# Nanobody variants against a salivary secreted peptide

The target is a salivary secreted peptide from Schizophora.

Target sequence: MYLCSVVLLLLSTTYSINGLSGSGGEGNDYTYGSKATTDTLIARETITKSKMMLQTVTKTYTLTQAGTAKTITYIQITDLKRMRGASAEITSGGVGSTTVTIKFTSARGAGIKSQVEIWGST

Starting nanobody, numbered sequentially along the chain: QGQLVESGGGLVQPGGSLRLSCADAGDTFSYYSMAWYRQAPGKERELVARISVSGIPIYADFVKGRFTISRDNAKSTLYLQMNSLKPEDTAMYYCARRDTRIGQPYYWGQGTRVTVSA

Predicted complex (target, then binder):
Amino acid sequence: MYLCSVVLLLLSTTYSINGLSGSGGEGNDYTYGSKATTDTLIARETITKSKMMLQTVTKTYTLTQAGTAKTITYIQITDLKRMRGASAEITSGGVGSTTVTIKFTSARGAGIKSQVEIWGST
Amino acid sequence: QGQLVESGGGLVQPGGSLRLSCADAGDTFSYYSMAWYRQAPGKERELVARISVSGIPIYADFVKGRFTISRDNAKSTLYLQMNSLKPEDTAMYYCARRDTRIGQPYYWGQGTRVTVSA
């Protein structure tokens, strides 16, 4: 009988209604790649931009490495605001490259305060 | 998906202390941003504190130094030390996690009750 397997598809996990955020600022943290114990810190920067009334604001961060560039292995972006924190996206580069560009976008009427931490290897 | 299991709630007098714990059964705890939220009767759920993957704590303004969030990645456990408790801290306290690699909404625990009354 062909119908026994269909019942198992209805047991998939679902998020509760309480799993949906009521705000846009609930810990917009982002992790790319993995940090090995032999990796070294390339950069740790705090990205800030003041709010504008009724508007989003944006800020772009680009990693520049002097000398012999390390290959990026790990990027951690941490939202430092208490609420209504910025989102972030990588627009170029990243893990596997020697550079990265990250665009931060605030919630409407909020600012940006985020940490970027970048690790890599030779 | 591992469950989040809160413990440490109870009845306490004003000025007292409680330590809340949240155990995560999964083995990917190190990629989680973790948080404590609370919900009092008739109120919306509100952030109490959150802690980043790397251990950076962020507190709501009403905490005013009374609570300390911490995490032990080796034990896959989140903590909230609550000191100088007030009647207005009475609420259901929820542990929450978010996988920072994939940007999902918070996954919520079932909660532990804290009651602060004389």
């Amino acid at each position: 009988m062909y119908l026994c397997s269909v019942v198992l598809l209805l047991l998939s996990t679902t998020y509760s209604i309480n799993g949906l955020s009521g705000s846009g600022g609930e810990g917009n943290d982002y992790t790319y790649g993995s940090k090995a114990t032999t990796d070294t810190l390339i950069a740790r920067e705090t990205i800030t931009k003041s709010k504008m009334m009724l508007q989003t604001v944006t800020k772009t961060y680009t990693l520049t490495q002097a000398g012999t560039a390390k290959t990026i292995t790990y990027i951690q972006i941490t939202d430092l605001k208490r609420m209504r924190g910025a989102s972030a996206e990588i627009t170029s580069g990243g893990v596997g490259s020697t550079t990265v560009t990250i665009k931060f976008t605030s919630a409407r009427g909020a600012g940006i305060k985020s940490q970027v931490e970048i690790w890599g290897s030779t | 998906q591992g469950q989040l299991v809160e413990s440490g709630g109870g009845l306490v007098q004003p000025g007292g202390s409680l330590r809340l714990s949240c155990a995560d059964a999964g083995d990917t705890f190190s990629y989680y941003s973790m948080a404590w939220y609370r919900q009092a009767p008739g109120k919306e759920r509100e952030l109490v504190a959150r802690i980043s993957v790397s251990g950076i704590p962020i507190y709501a303004d009403f905490v005013k130094g009374r609570f300390t969030i911490s995490r032990d990645n080796a034990k896959s456990t989140l903590y909230l030390q609550m000191n100088s408790l007030k009647p207005e801290d009475t609420a259901m306290y929820y542990c929450a996690r978010r996988d920072t690699r994939i940007g999902q909404p918070y996954y919520w625990g079932q909660g532990t009750r804290v009651t602060v009354s004389a």

Every structure here is a computed model, and every binding outcome is a prediction drawn from such models rather than a measurement.

## Design 1

Is S52A likely to improve, impair or maintain binding?

Result: It likely improves binding, and the variant becomes the incumbent, the best design so far. In CDR2, serine and alanine alike only graze target Asp29 and Thr78, so local contacts do not explain the gain. The pose shifts: binder Arg50 loses its salt bridge to target Asp79 but gains hydrogen bonds to the target backbone at Gly25 and Arg82.

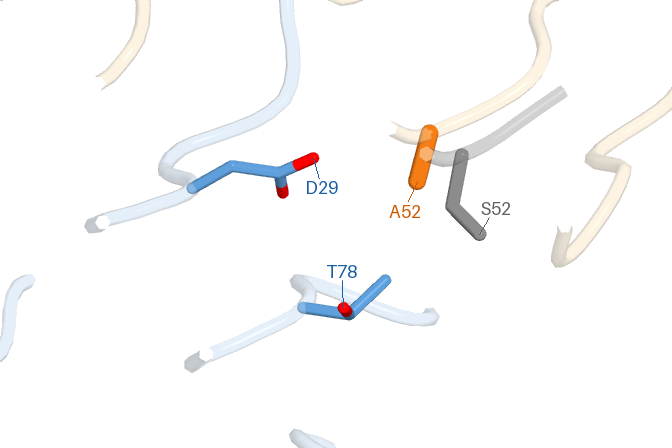
S52A near target Asp29 and Thr78, with the old side chain gray, the new one orange and target residues blue. Here and below, any dashes link polar atoms that lie close in one sampled model; the text counts only contacts that most of the models share.

## Design 2

Would T100H help or hurt the predicted interaction?

Result: It hurts badly. Thr100 in CDR3 rests against target Asp29 and hydrogen-bonds to target Thr31, including a backbone-to-backbone bond. The histidine variant has no reliable pose, perhaps because its ring is too bulky where the chains run so close.

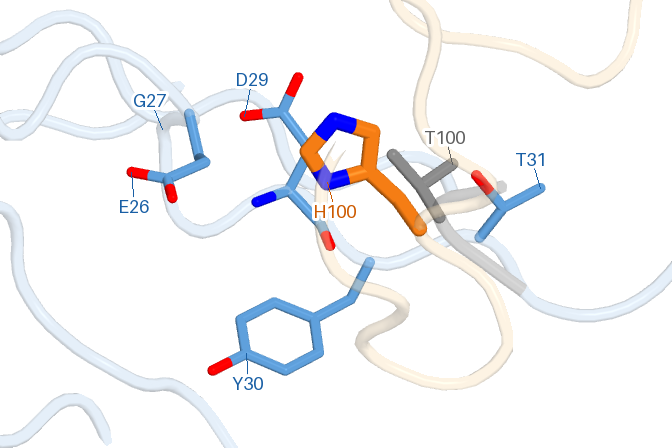
T100H beside target Asp29, Tyr30 and Thr31.

## Design 3

How does a variant with S33D, R98Q and R101M compare with the incumbent in predicted affinity?

Result: It falls far short. In the incumbent's CDR3, Arg98 contacts target Glu26 and bonds to the target's Gly27 backbone, while Arg101 lies against target Thr31. Ser33 in CDR1 skims target Glu26 and Asp29. Removing positive charges and adding a negative one plausibly suits this acidic loop poorly, but the variant cannot be placed reliably and no swap is isolated.

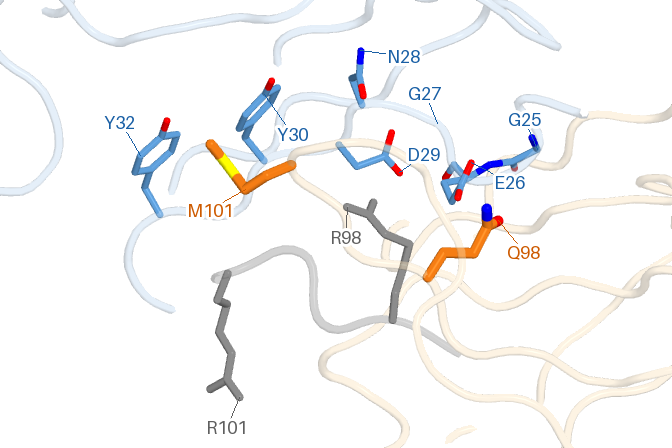
R98Q and R101M near the target stretch from Gly25 to Tyr30.

## Design 4

Should R101S be expected to improve, impair or maintain binding?

Result: It likely impairs binding severely. Arg101 in CDR3 leans on target Thr31, and with serine the model finds no dependable arrangement. The short side chain may lack the reach for that contact, or the positive charge may be missed.

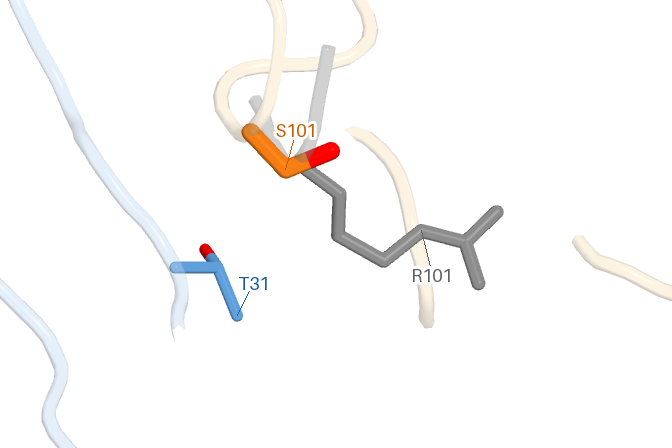
R101S beside target Thr31.

## Design 5

Would R50E help or hurt modeled binding?

Result: It hurts greatly. Arg50 in CDR2 touches target Glu26 and hydrogen-bonds to the target backbone at Gly25, Asp79, Lys81 and Arg82. Glutamate cannot donate such bonds and brings negative charge to an acidic region, which probably explains why the variant has no settled pose.

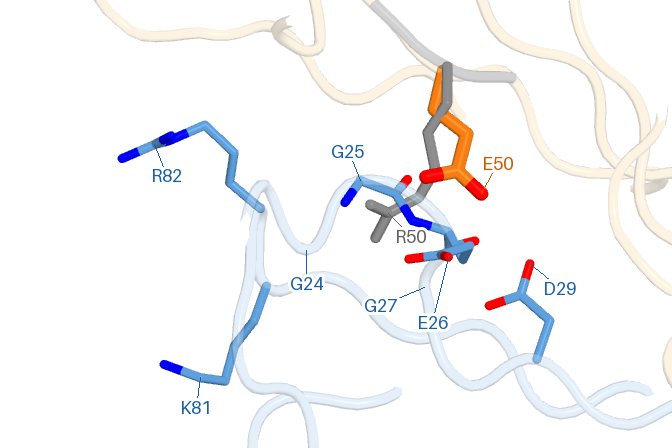
R50E among target Gly25, Glu26, Lys81 and Arg82.

## Design 6

Where does Y106R stand against the incumbent in expected affinity?

Result: It stands far below. The Tyr106 ring in CDR3 lies against target Glu26. Arginine might seem a natural partner for that acid, yet no trustworthy complex emerges, suggesting that aromatic packing matters more here than opposite charge.

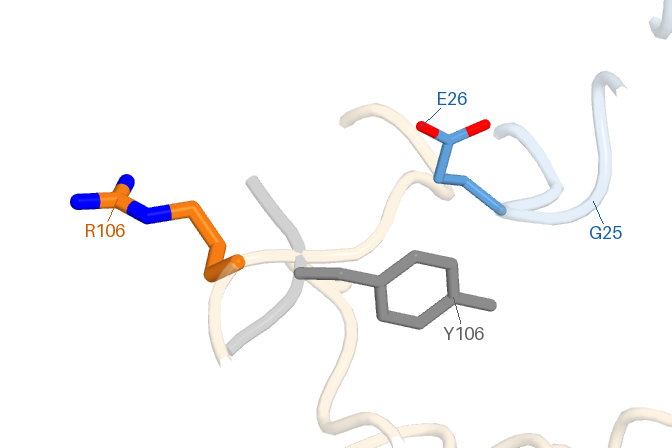
Y106R next to target Gly25 and Glu26.

## Design 7

Are S33T, A52S and V53P together likely to improve, impair or maintain binding?

Result: They likely improve it, and all are carried forward. Where Ser33 made only glancing contact, Thr33 in CDR1 presses on target Asp29 and hydrogen-bonds to target Gln76. In CDR2, the restored Ser52 sits against target Thr78, and Pro53 keeps valine's contact with target Gln76.

The pose shifts, bringing binder Tyr31 to target Ser34, Lys35 and Tyr74, while binder Tyr37 loses its bond to the target's Glu26 backbone. No single swap can take the credit.

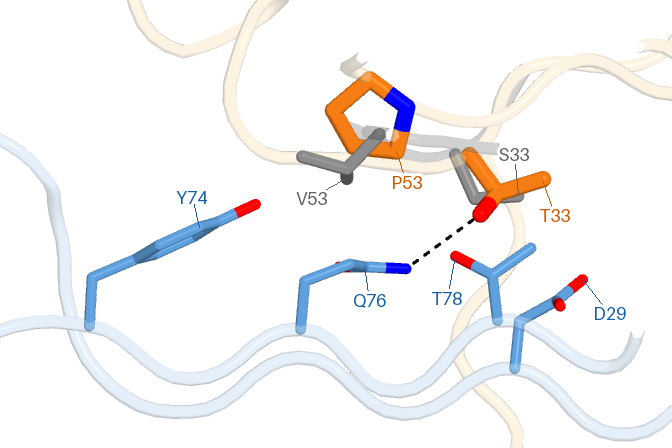
V53P and S33T with target Asp29, Tyr74, Gln76 and Thr78.

## Design 8

Would combining R50H, T100I and P105V help or hurt the predicted interaction?

Result: It hurts sharply. Binder Arg50 now forms a salt bridge with target Asp29 and bonds to the target backbone at Asp79 and Lys81. In CDR3, Thr100 bonds to the target's Asp29 backbone, and Pro105 just brushes target Ser21. The variant has no clear pose. Histidine probably lacks arginine's reach and charge, though the other swaps may contribute.

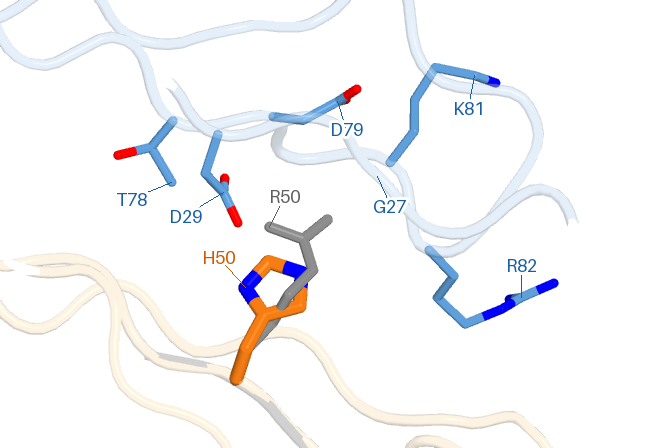
R50H near target Asp29, Asp79 and Lys81.

## Design 9

How does T33L compare with the incumbent in computed affinity?

Result: It trails by a wide margin. Leucine at this CDR1 position loses threonine's hydrogen bond to target Gln76 and scarcely meets target Asp29. The pose shifts, and binder Tyr31, Tyr32 and Leu47 lose contacts, although binder Thr100 gains a bond to target Thr31. A small polar side chain seems to suit these polar neighbors better.

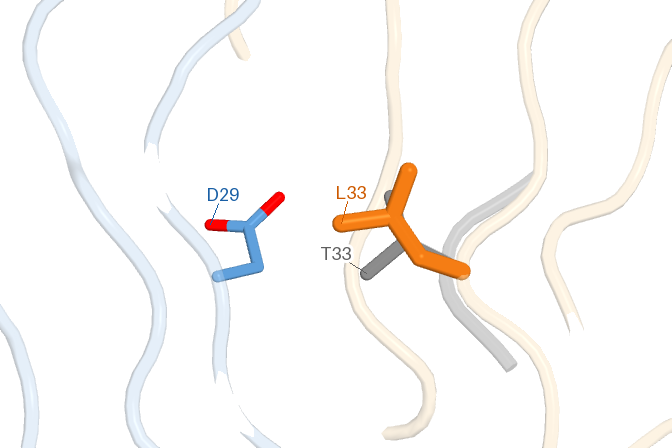
T33L beside target Asp29.

## Design 10

Is binding likely to improve, weaken or hold with S54N, I56Q and T100N?

Result: It likely weakens greatly. Ser54 and Ile56 in CDR2 have only marginal contacts, both near target Gln115. Binder Thr100 fits against target Asn28 and Tyr30 and pairs with the target's Asp29 backbone. That makes T100N the leading suspect, but the grouped swaps and an unresolved pose leave the cause open.

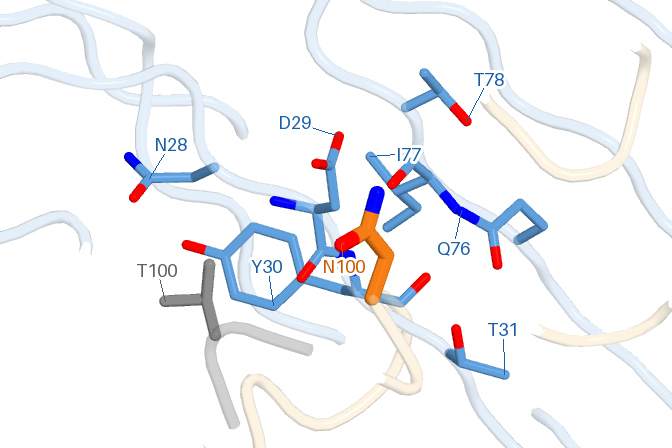
T100N alongside target Asn28, Asp29, Tyr30 and Thr31.

## Design 11

Would P53L, S54T and T100V help or hurt the modeled interaction?

Result: They hurt heavily. In the incumbent's CDR2, Pro53 meets target Gln76 and Ser54 lies at the fringe. The variant cannot be positioned with confidence. Valine keeps the shape of binder Thr100 but lacks its hydroxyl, while leucine adds bulk at 53, and either could matter.

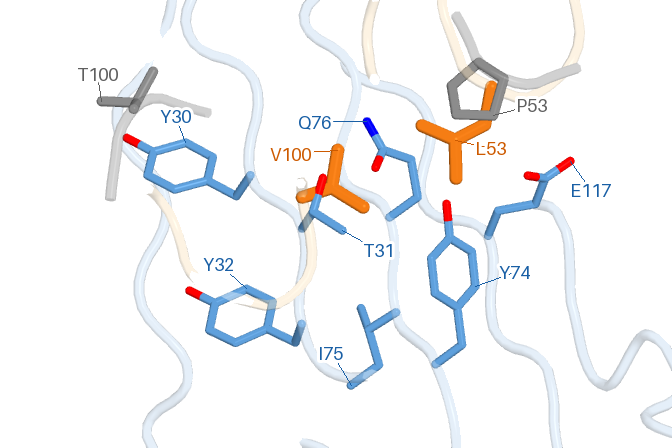
T100V and P53L with target Tyr30, Thr31, Tyr74 and Gln76.

## Design 12

How does the predicted affinity of R50N compare with the incumbent's?

Result: It is far lower. Asparagine can donate hydrogen bonds, but it is neutral and probably too short to link target Asp29, Asp79 and Lys81 as binder Arg50 does. No convincing pose results, so polarity alone appears insufficient.

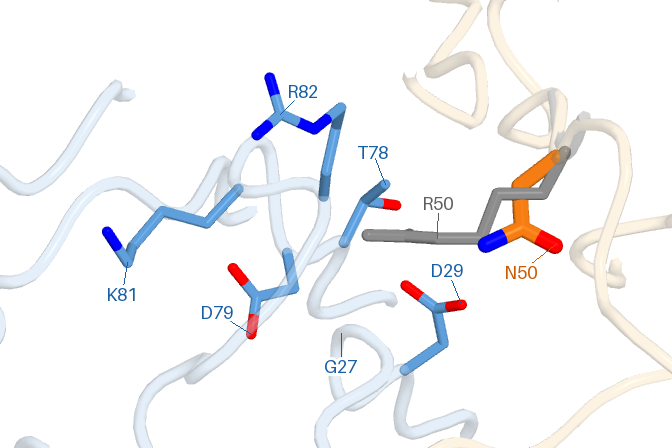
R50N amid target Gly27, Asp29, Asp79 and Lys81.

## Design 13

Is M34L expected to improve, impair or maintain binding?

Result: It likely improves binding and joins the incumbent. Neither side chain at this CDR1 position touches the target steadily. The position usually faces a nanobody's core, so leucine may act by adjusting the loop. In the shifted pose, binder Thr33 bonds to target Asp29 and framework Leu47 meets target Gly25. Binder Tyr31 leaves target Ser34, Lys35 and Tyr74 for target Thr31.

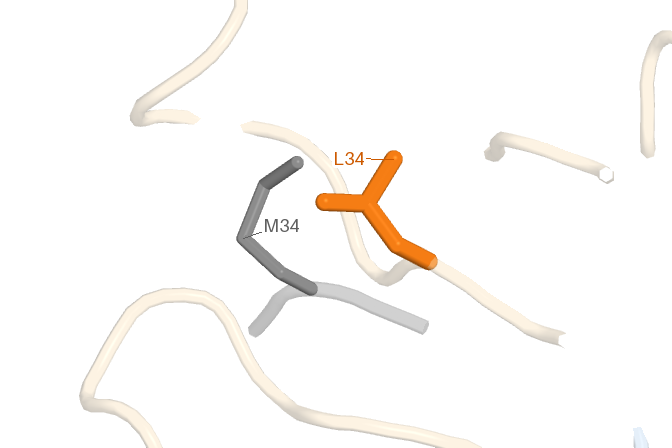
M34L, with no target residue near enough to draw.

## Design 14

Would S52H help or hurt predicted binding?

Result: It hurts severely. Ser52 in CDR2 nestles against target Thr78, and histidine leaves the pose undetermined. Since serine and alanine are both accommodated, the ring probably needs more room than the site offers.

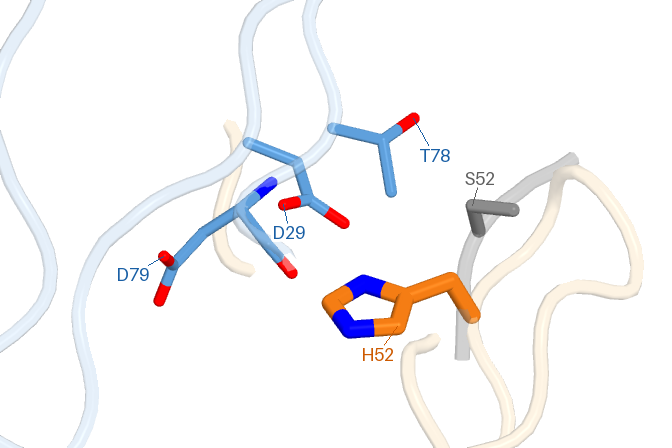
S52H near target Asp29, Thr78 and Asp79.

## Design 15

How does a variant carrying S52R, Y106H and Y107V compare with the incumbent in modeled affinity?

Result: It lags far behind, with no credible pose. Arginine may crowd the spot where binder Ser52 meets target Thr78. Histidine may not reproduce the way binder Tyr106 rests on target Glu26 and bonds to its backbone. Tyr107 in CDR3 has no lasting target contact, though an indirect effect remains possible.

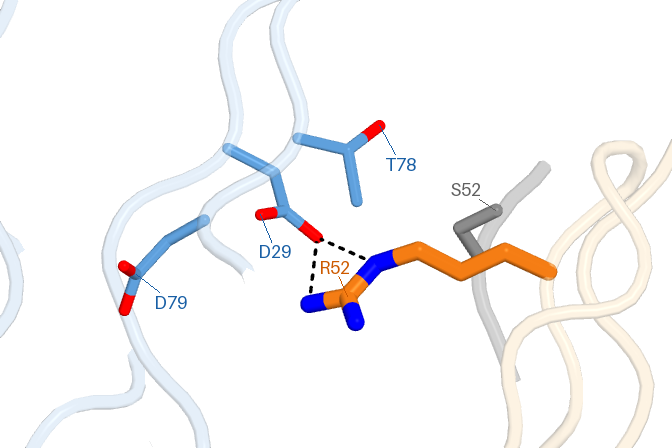
S52R beside target Asp29, Thr78 and Asp79.

## Design 16

Are Y31K, S54G and Y107H likely to improve, impair or maintain binding?

Result: They likely impair it greatly. Of these binder residues, only Tyr31 in CDR1 makes firm contact, with target Thr31. Losing that ring, or loosening CDR2 with glycine, could explain the variant's uncertain placement, but the effects cannot be separated.

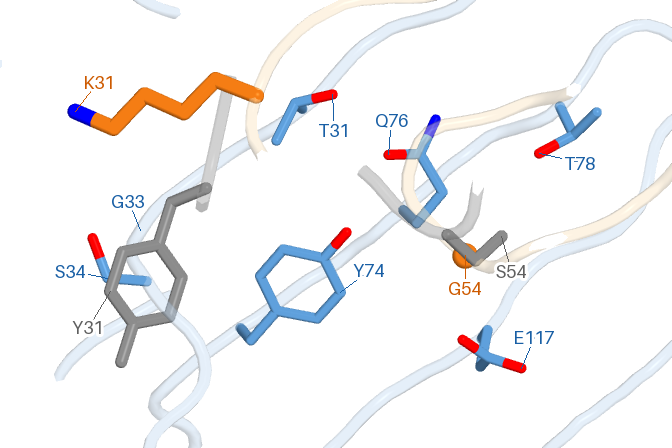
S54G and Y31K with target Thr31, Gln76, Thr78 and Glu117.

## Design 17

Would S30E help or hurt the computed interaction?

Result: Neither, really, and the incumbent keeps Ser30. This CDR1 position makes no consistent target contact with either side chain, which probably explains why the added charge is tolerated.

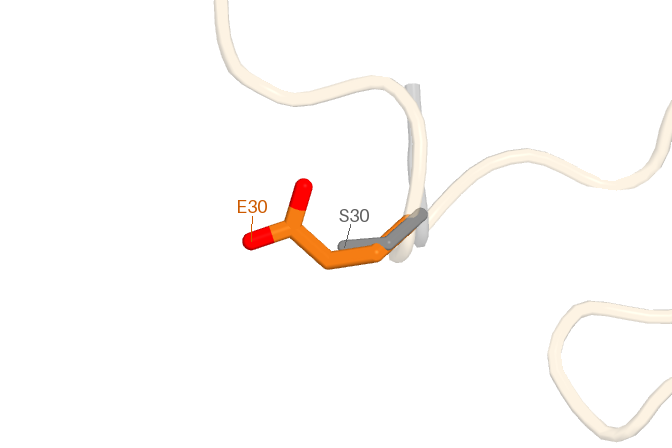
S30E, with no target residue within drawing range.

## Design 18

How do R50K, I58R and T100V together compare with the incumbent in predicted affinity?

Result: They fall far short, and no reliable complex forms in the model. Lysine keeps the charge of binder Arg50 but lacks the branched tip suited to bonding the target backbone at Gly25, Asp79, Lys81 and Arg82. Ile58 in CDR2 lies against target Leu80 and Arg82, where another arginine could be repelled. Valine removes binder Thr100's hydroxyl beside target Thr31. Any of these might contribute.

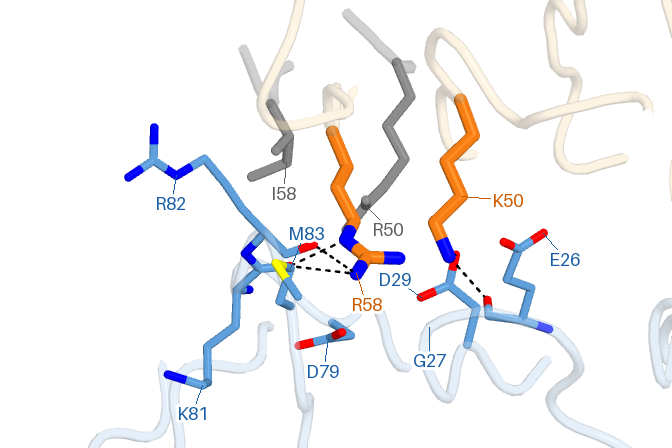
R50K and I58R near target Glu26, Asp79, Lys81 and Arg82.

## What this target wants from a binder

The best design overall is Design 13: QGQLVESGGGLVQPGGSLRLSCADAGDTFSYYTLAWYRQAPGKERELVARISPSGIPIYADFVKGRFTISRDNAKSTLYLQMNSLKPEDTAMYYCARRDTRIGQPYYWGQGTRVTVSA

It differs from the start by S33T, M34L and V53P, has a confidently modeled interface, and is predicted to bind far better.

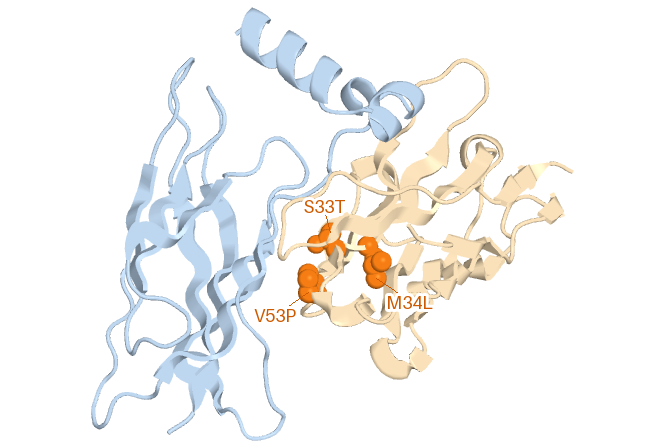
The final complex, with the target pale blue, the binder pale orange and side chains that differ from the start as orange spheres.

The predictions favor a binder that holds the target's acidic, glycine-rich loop and the neighboring strands. They call for arginine at 50 to bond to the target backbone, threonine at 100 to pair with target Thr31, arginine at 101 beside it, and tyrosine at 106 against target Glu26. Binder Tyr31, Tyr37, Ile56, Ile58 and Arg98 add contacts, though none is tested alone.

They also favor a small polar residue at binder position 33, a small one at 52 and leucine at 34. Proline at 53 is supported only as part of a group.

The predictions argue against bulk at 33, 52 or 100, shorter or acidic replacements for Arg50, shortening Arg101 to serine, and trading the Tyr106 ring for a positive charge.